# Design review: an antibody Fv against a Hymenobacter rhodanese-like domain-containing protein

Target (residues cited without a prefix): MVVLDVRTPEEFSTGHLRGAQNLNFRDPNFPSLLAGLDTTKTYVLYCASGNRSGKASVLMQEKGFRKLVNAGAYKDLKAAGVKTE

Starting Fv (H: heavy, L: light, each numbered sequentially): VH: DVQLQESGPSLVKPSQTLSLTCSVTGDSVSRKLWSWIRKFPGNRLEYMGYVKVSGGAYYNPSLKSRISITRDTSKNQYYLDLNSVTTEDTATYYCANLNNGYWGQGTLVTVSA VL: DIVLTQSPATLSVTPGNSVSLSCRASQSVFLVLHWYQQKSHESPRLLIKAAVVRESGIPSRFSGSGSGTDFTLSINSVETEDFGMYFCQQDLVDPSTFGGGTKLEIK

Modelled complex:
Amino acid sequence: MVVLDVRTPEEFSTGHLRGAQNLNFRDPNFPSLLAGLDTTKTYVLYCASGNRSGKASVLMQEKGFRKLVNAGAYKDLKAAGVKTE
Amino acid sequence: DVQLQESGPSLVKPSQTLSLTCSVTGDSVSRKLWSWIRKFPGNRLEYMGYVKVSGGAYYNPSLKSRISITRDTSKNQYYLDLNSVTTEDTATYYCANLNNGYWGQGTLVTVSA
Amino acid sequence: DIVLTQSPATLSVTPGNSVSLSCRASQSVFLVLHWYQQKSHESPRLLIKAAVVRESGIPSRFSGSGSGTDFTLSINSVETEDFGMYFCQQDLVDPSTFGGGTKLEIK
Repeated sequence: MVVLDVRTPEEFSTGHLRGAQNLNFRDPNFPSLLAGLDTTKTYVLYCASGNRSGKASVLMQEKGFRKLVNAGAYKDLKAAGVKTE
Repeated sequence: DVQLQESGPSLVKPSQTLSLTCSVTGDSVSRKLWSWIRKFPGNRLEYMGYVKVSGGAYYNPSLKSRISITRDTSKNQYYLDLNSVTTEDTATYYCANLNNGYWGQGTLVTVSA
Repeated sequence: DIVLTQSPATLSVTPGNSVSLSCRASQSVFLVLHWYQQKSHESPRLLIKAAVVRESGIPSRFSGSGSGTDFTLSINSVETEDFGMYFCQQDLVDPSTFGGGTKLEIK
């Protein structure tokens, strides 16, 4: 399992889910950055509102990623008690 | 609009092969992960396996190589073959894409002499 | 395989009251726990994904909570259309597994 924070590096640096990997959806190279990921793993995606993570999920499905979960907004996950760092 | 529809026989004799088709409209069989799930009498659900984007498949070890899942991208269909069936294989069979929550209506297959 | 234990097996409720359904995993599934509703003669309907995220079109009276091994589906002010079966599913570890279900029925 991999937790992807698809927010900007600036957003990520101010707080993120424990163990999350940052992969900036707004990076023009985002599709190319996906090529380095193992498509057989489960990915849990989140961003600030859920909008970017939803769009990232659609793109990743089209590229053959096996299991994708849009977990929505960072603030909601933090408020629900998911550990952060 | 994505729609999945199971088709195939409703009655299969013991020792035969159960063969089902899932017809997919509104999305591409070649671009996503597509699964077979069955629901036994008594409401127990079992995940059977899936076809990968690559065309290969994953099978639940519980089915012990009796299972084959394949696809035909030109027809936008994928298939379940379950060999050597017994009455314990009587269930409602669903095709599904779990990532997006899409399920077919289900088809009841009874295995009976 | 990861075992999901749902409790109670049956839950009787008067419409308008609220209920909570439990799902416990034999090992941590983090957030990769989904909730489905299945009414008689229908296919399963995804309600909650990732333990806490309500699917588009699902009424706000449905909510999910928990992470790791203990998960809860809550239904505030149950409506008559809510009666049926509820299943949890983990999709973190292959094979994906389902709970045994909770039947929600009219009291």

Every structure and every verdict on binding here comes from computation rather than experiment.

## Around Arg66, Lys67 and the light chain

The first mutant combines H:N99S and L:D94N. In the starting design, the initial reference, H:Asn99 hydrogen-bonds to the Arg66 backbone and L:Asp94 forms salt bridges with Arg66 and Lys67. The pair is predicted to be deleterious and is dropped. No reliable pose emerges. Removing an acid beside two basic residues may be costly, but either edit could be responsible.

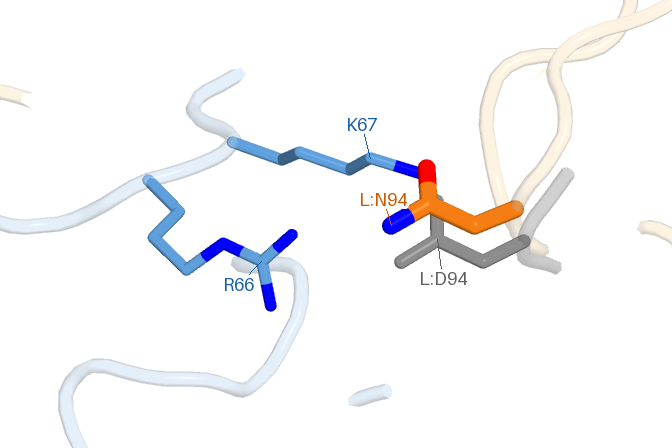
L:D94N beside Arg66 and Lys67, with the old side chain gray, the new one orange and target residues blue. In every panel, a dashed line is a polar contact in that particular model; the text follows the consensus of the predictions, so the two can differ.

H:K32R replaces a CDR-H1 lysine that only grazes Gln61. Its predicted effect is neutral, so the reference stands. The arginine hydrogen-bonds to Gln61, but an exposed bond may gain little over bonding to water.

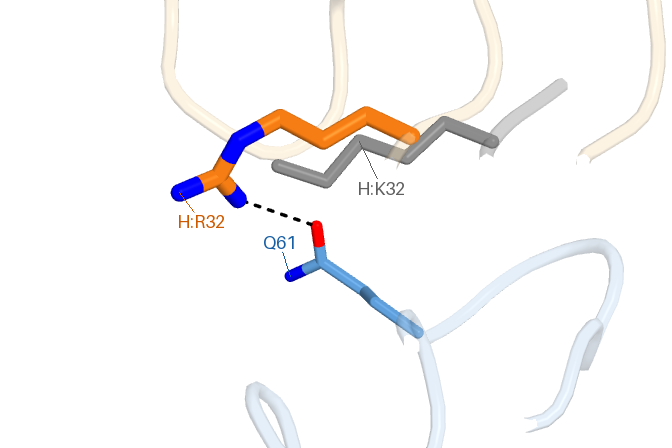
H:K32R near Gln61.

L:D91Y changes a CDR-L3 aspartate that lies against Lys67, making a salt bridge and a backbone hydrogen bond with it. This edit is predicted to be deleterious and is discarded. The complex cannot be placed with confidence, perhaps because the ring is too bulky for the site.

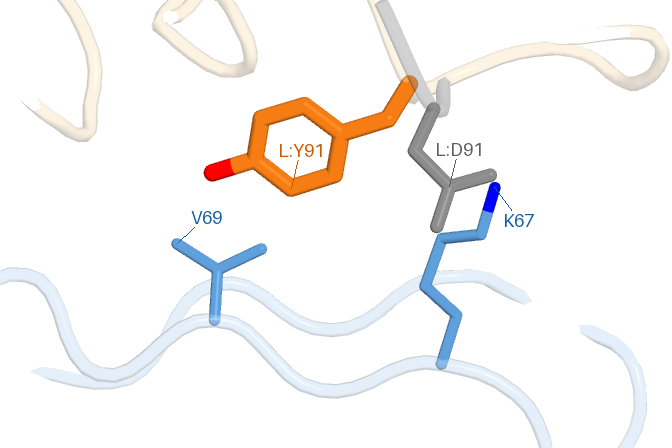
L:D91Y with Lys67 and Val69.

L:V52I and L:S96R alter residues in marginal contact with Leu77 and Lys67, respectively. The prediction is deleterious, and neither is kept. There is no dependable pose to inspect, though an arginine near Lys67 could bring both crowding and repulsion.

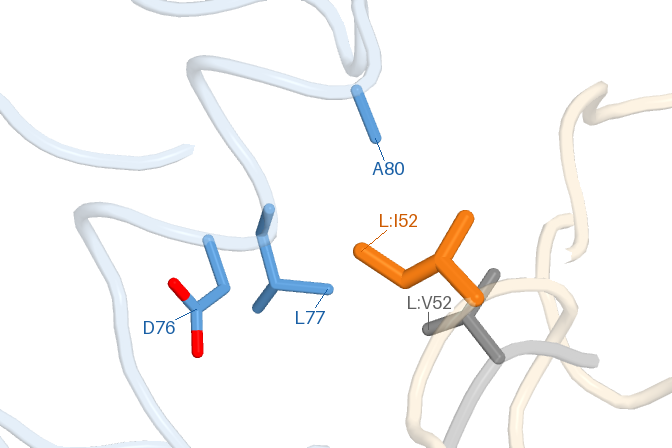
L:V52I with Asp76, Leu77 and Ala80.

L:D94F revisits the aspartate that bridges Arg66 and Lys67. It is predicted to be deleterious and is set aside. Binding geometry again becomes uncertain. Both replacements at this position remove the charge, suggesting that the acid helps anchor the Fv.

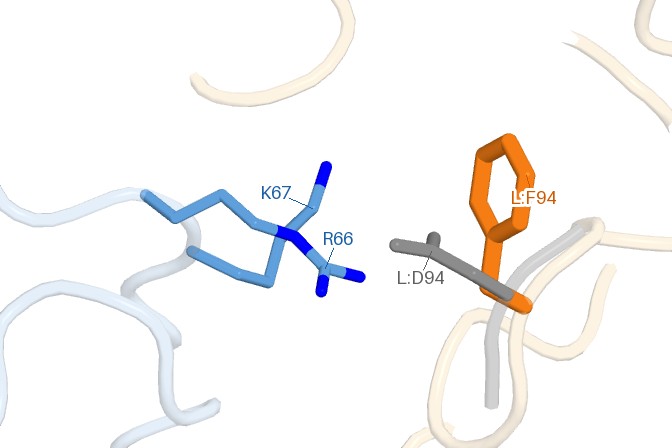
L:D94F beside Arg66 and Lys67.

L:F30Y adds a hydroxyl to the CDR-L1 ring that covers Met1, Val3, Val44 and Val82. The mutant is predicted to be neutral and is not adopted. Tyrosine retains only Met1, and L:Ala50 leaves Ala71. Meanwhile H:Asn99 meets Gln61 and L:Lys49 bonds to the Asn70 backbone, which may offset those losses.

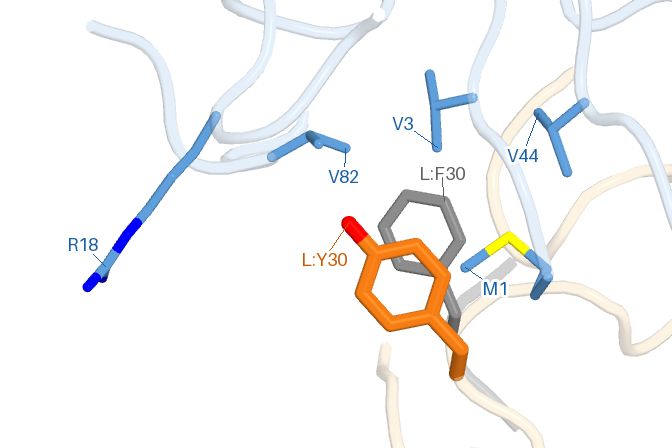
L:F30Y with Met1, Val3, Val44 and Val82.

## The heavy-chain loops facing Gln61 to Arg66

H:K32R returns alongside H:K52D. The first lysine brushes Gln61, while the second, in CDR-H2, has no stable target contact. Together they are predicted to be strongly beneficial, and this mutant becomes the reference.

H:Arg32 rests against Gln61, and H:Asp52 forms a salt bridge with Arg66, which gives up its bonds to H:Tyr50 and L:Asp94. H:Arg31 gains a salt bridge with Glu62, H:Asn99 bonds to the Leu68 backbone, and L:Val32 reaches Val69. Since H:K32R alone was neutral, the charge reversal near Arg66 is the likely driver, although the edits may cooperate.

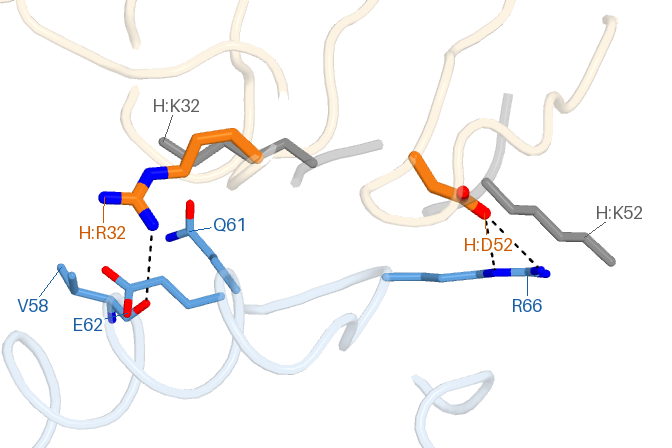
H:K32R and H:K52D with Val58, Gln61, Glu62 and Arg66.

H:L33Y and H:V53I enlarge the residues contacting Arg66 and Gly64, respectively. The combination is predicted to be deleterious, leaving the reference unchanged. Both contacts persist, and the tyrosine adds a bond to the Gly64 backbone. However, Arg66 leaves H:Asp52 for its earlier partners, so the extra bulk may disturb that pairing.

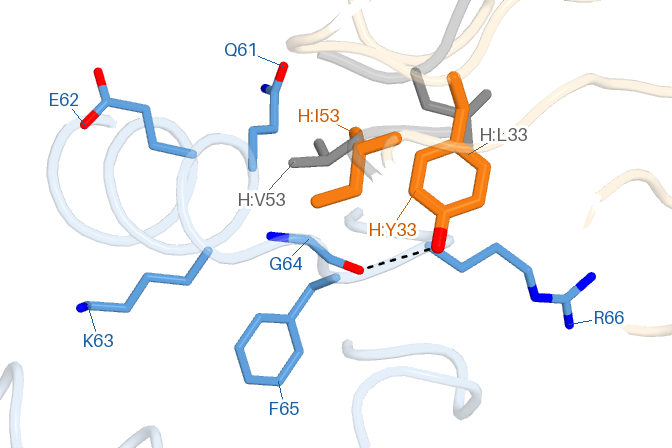
H:L33Y and H:V53I along the stretch from Gln61 to Arg66.

The next mutant pairs H:V53I, at the Gly64 contact, with H:N99Q, at the CDR-H3 asparagine bonded to the Arg66 and Leu68 backbones. It is predicted to be deleterious and goes no further. Isoleucine still touches Gly64, but glutamine lies against Gln61 without either backbone bond, and the H:Asp52 bridge disappears. The longer amide probably overshoots its partners, though the isoleucine may also contribute.

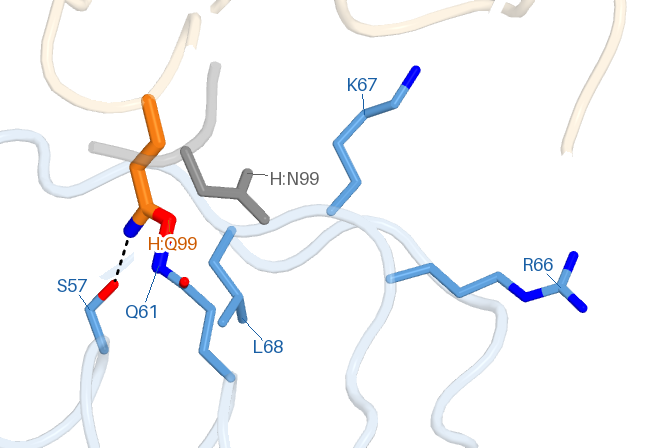
H:N99Q with Gln61, Arg66 and Leu68.

## The Met1 patch and the Val58–Glu62 helix

L:F30V and L:L92M change the ring on the hydrophobic patch and the leucine against Met1 and Thr42. A neutral result is predicted, and the reference is retained. Each new residue contacts only Met1. L:Val32 shifts from Val69 to Met1 and Thr42, L:Ala50 loses Ala71, and H:Tyr50 bonds to Arg66. This nonpolar edge seems able to repack at little cost.

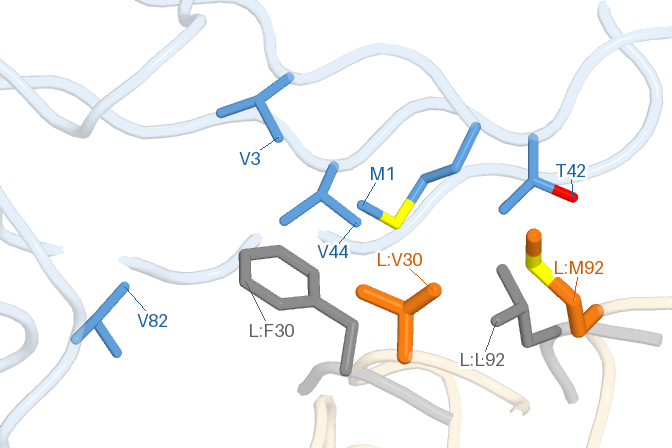
L:F30V and L:L92M with Met1, Val3, Thr42, Val44 and Val82.

H:R32Y and H:N97D replace an arginine lying against Gln61 and an asparagine just within its reach. They are predicted to be strongly deleterious and are rejected. Tyrosine keeps the Gln61 contact, but aspartate finds no steady partner. Despite some new light-chain contacts, the H:Asp52–Arg66, H:Asn99–Leu68 and H:Asn100–Gln61 bonds all break. Both edits make the binder more negative, which may suit the helix bearing Glu62 poorly.

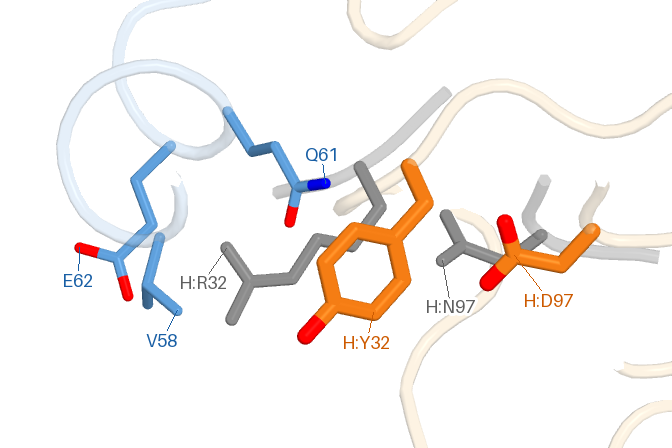
H:R32Y and H:N97D with Val58, Gln61 and Glu62.

H:Y50Q alters a tyrosine that now only skims Arg66, and H:N100E an asparagine hydrogen-bonded to Gln61. This mutant is predicted to be deleterious and is not carried forward. The glutamine stays peripheral, while glutamate merely brushes Val58 and Gln61. Contacts appear elsewhere, including H:Tyr58 against Arg66, but apparently cannot replace the lost Gln61 bond, H:Asp52 bridge and H:Asn99–Leu68 bond.

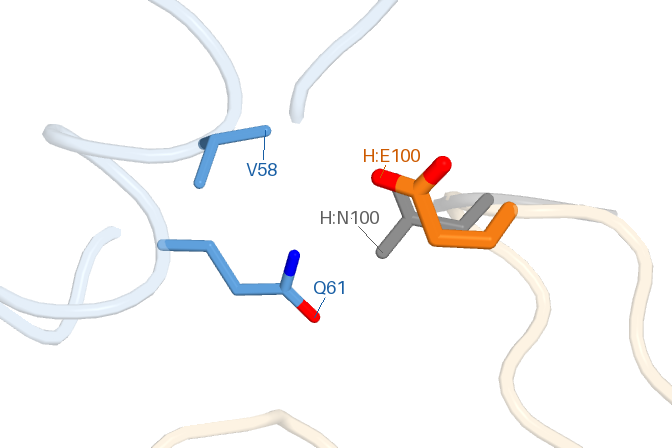
H:N100E near Val58 and Gln61.

H:R31K swaps the arginine salt-bridged to Glu62 for another basic residue. The edit is predicted to be beneficial and enters the reference. Lysine lies against Glu62 without a bridge, while neighboring H:Arg32 now pairs with Glu62 and bonds to the Val58 backbone. The slimmer lysine may let that arginine settle against the helix.

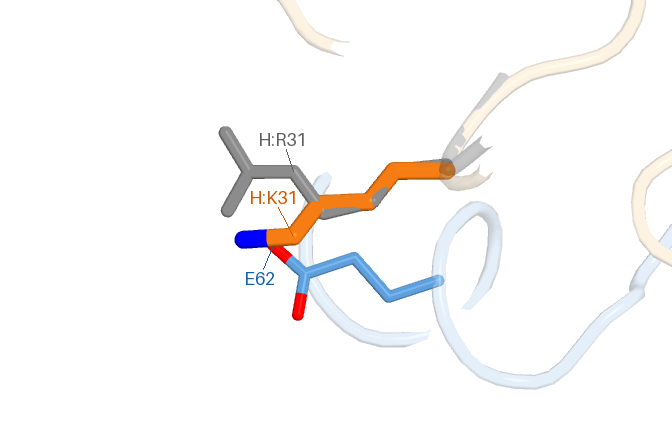
H:R31K beside Glu62.

L:F30L and L:L92F exchange the side chains covering the Met1–valine patch and the Met1–Thr42 site. The predicted effect is strongly deleterious, so both are dropped. No credible pose remains. Because L:30 tolerated tyrosine and valine, crowding by the ring at L:92 is the likelier cause, though it is never tested alone.

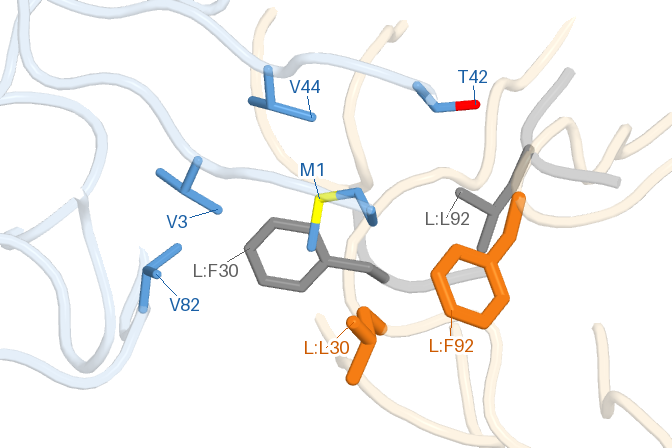
L:F30L and L:L92F with Met1, Val3, Thr42, Val44 and Val82.

## Glu62, Thr42 and Lys67

H:R32E reverses the charge of the arginine engaging Val58, Gln61 and Glu62, while H:L33N replaces the leucine against Arg66. The mutant is predicted to be strongly deleterious and is discarded. Glutamate bonds to Gln61, and asparagine to the Arg66 backbone. Yet the Glu62 bridge, the H:Lys31 contact and both H:Asn99 backbone bonds vanish. Repulsion from Glu62 is plausible, and the new asparagine may compete with H:Asn99.

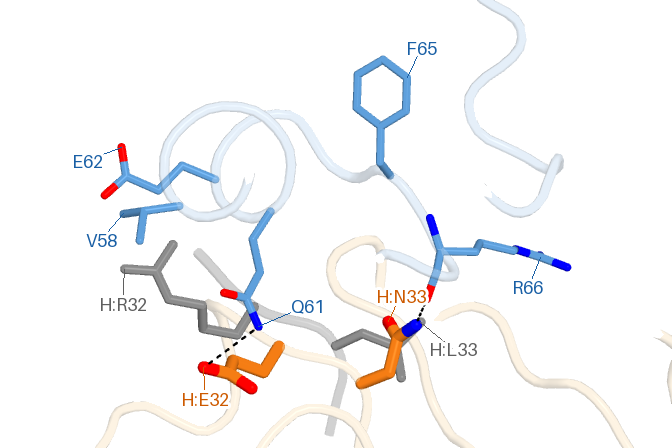
H:R32E and H:L33N with Val58, Gln61, Glu62 and Arg66.

H:R32L and L:D91L replace that same arginine and the aspartate paired with Lys67. They are predicted to be strongly deleterious, and the reference holds. H:Leu32 touches only Gln61, L:Leu91 keeps only the backbone bond to Lys67, and H:Lys31 leaves Glu62. Nonpolar side chains probably serve these charged partners poorly, though the blame cannot be apportioned.

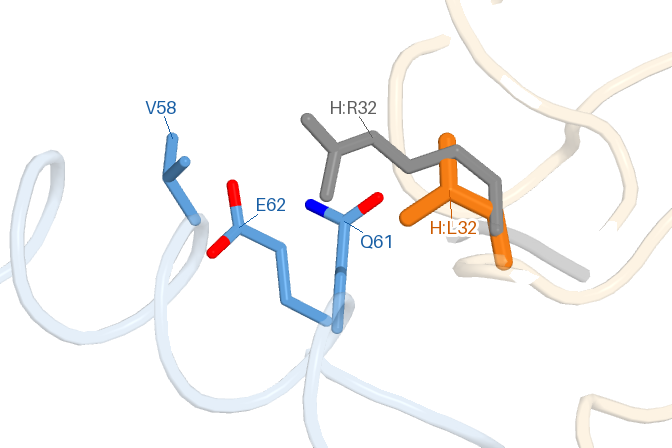
H:R32L with Val58, Gln61 and Glu62.

H:N100D and L:L92S change the asparagine bonded to Gln61 and the leucine against Met1 and Thr42. The prediction is deleterious, so neither is retained. Aspartate preserves the Gln61 bond, but H:Arg32 loses its bond to Val58. L:Ser92 bonds to Thr42 through the backbone and gives up the leucine's packing. Either the lost nonpolar surface or the acid near the helix could explain the cost.

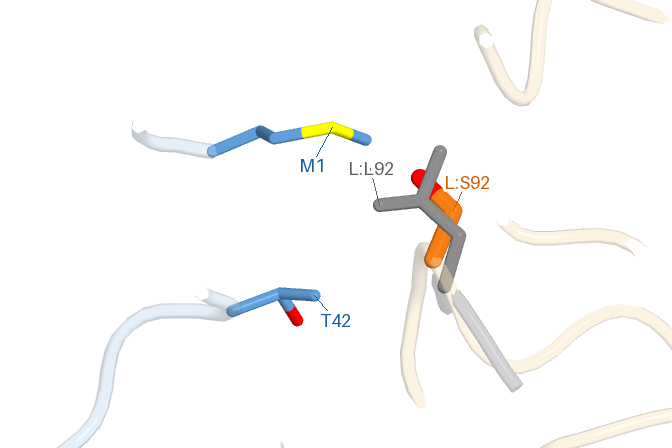
L:L92S with Met1 and Thr42.

H:A57T changes an alanine with no steady target contact, and L:D91N neutralizes the aspartate that holds Lys67 through packing, a salt bridge and a backbone bond. The pair is predicted to be beneficial and becomes the reference. Threonine stays clear of the target, and asparagine keeps only the packing against Lys67, so the contacts do not explain the gain. With L:Asp94 still bridging Lys67, small size and polarity may matter more than charge at L:91.

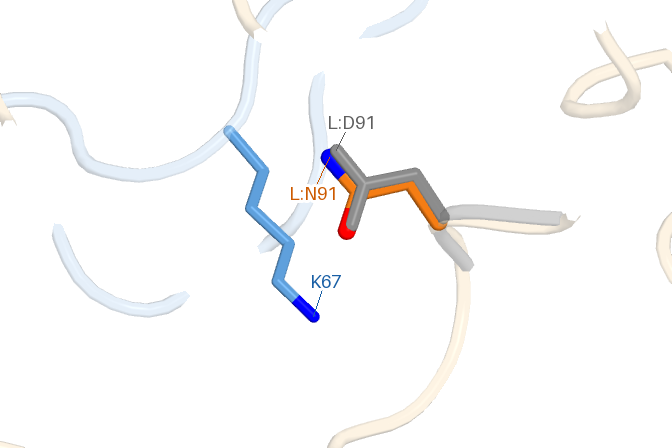
L:D91N beside Lys67.

## What this target wants

This last reference is the best design overall, carrying H:R31K, H:K32R, H:K52D, H:A57T and L:D91N. Its interface is modelled with confidence, and its predicted binding is far better than that of the starting Fv.

Final Fv: VH: DVQLQESGPSLVKPSQTLSLTCSVTGDSVSKRLWSWIRKFPGNRLEYMGYVDVSGGTYYNPSLKSRISITRDTSKNQYYLDLNSVTTEDTATYYCANLNNGYWGQGTLVTVSA VL: DIVLTQSPATLSVTPGNSVSLSCRASQSVFLVLHWYQQKSHESPRLLIKAAVVRESGIPSRFSGSGSGTDFTLSINSVETEDFGMYFCQQNLVDPSTFGGGTKLEIK

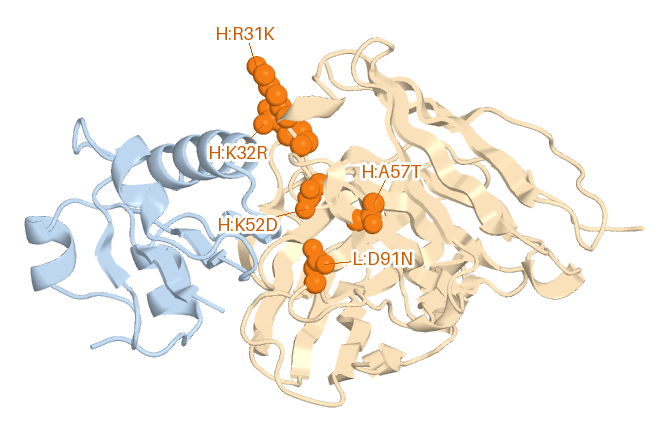
The final complex, with the target pale blue, the binder pale orange and side chains that differ from the start as orange spheres.

The predictions favor an acidic partner for each of the target's adjacent basic residues: H:Asp52 for Arg66 and L:Asp94 for Lys67. Every mutant that breaks the H:Asp52 bridge fares worse. At the helix they favor positive charge, with H:Lys31 and H:Arg32 facing Glu62. Short neutral amides suit H:99, which bonds to the Arg66 and Leu68 backbones, H:100, which bonds to Gln61, and L:91, which lies against Lys67.

Nonpolar contacts complete the preferred interface: H:Leu33 against Arg66, H:Val53 against Gly64, L:Phe30 on the Met1–valine patch, and leucine or methionine at L:92. Of these, L:30 appears the most forgiving.

The predictions argue against acids near Gln61 and Glu62, losing the positive charge at H:32 or the negative charge at L:94, and adding bulk at H:33, H:53, H:99, L:91, L:92 or L:96. Most of these warnings rest on paired edits, so they are less certain than those for L:91 and L:94, where single edits support them.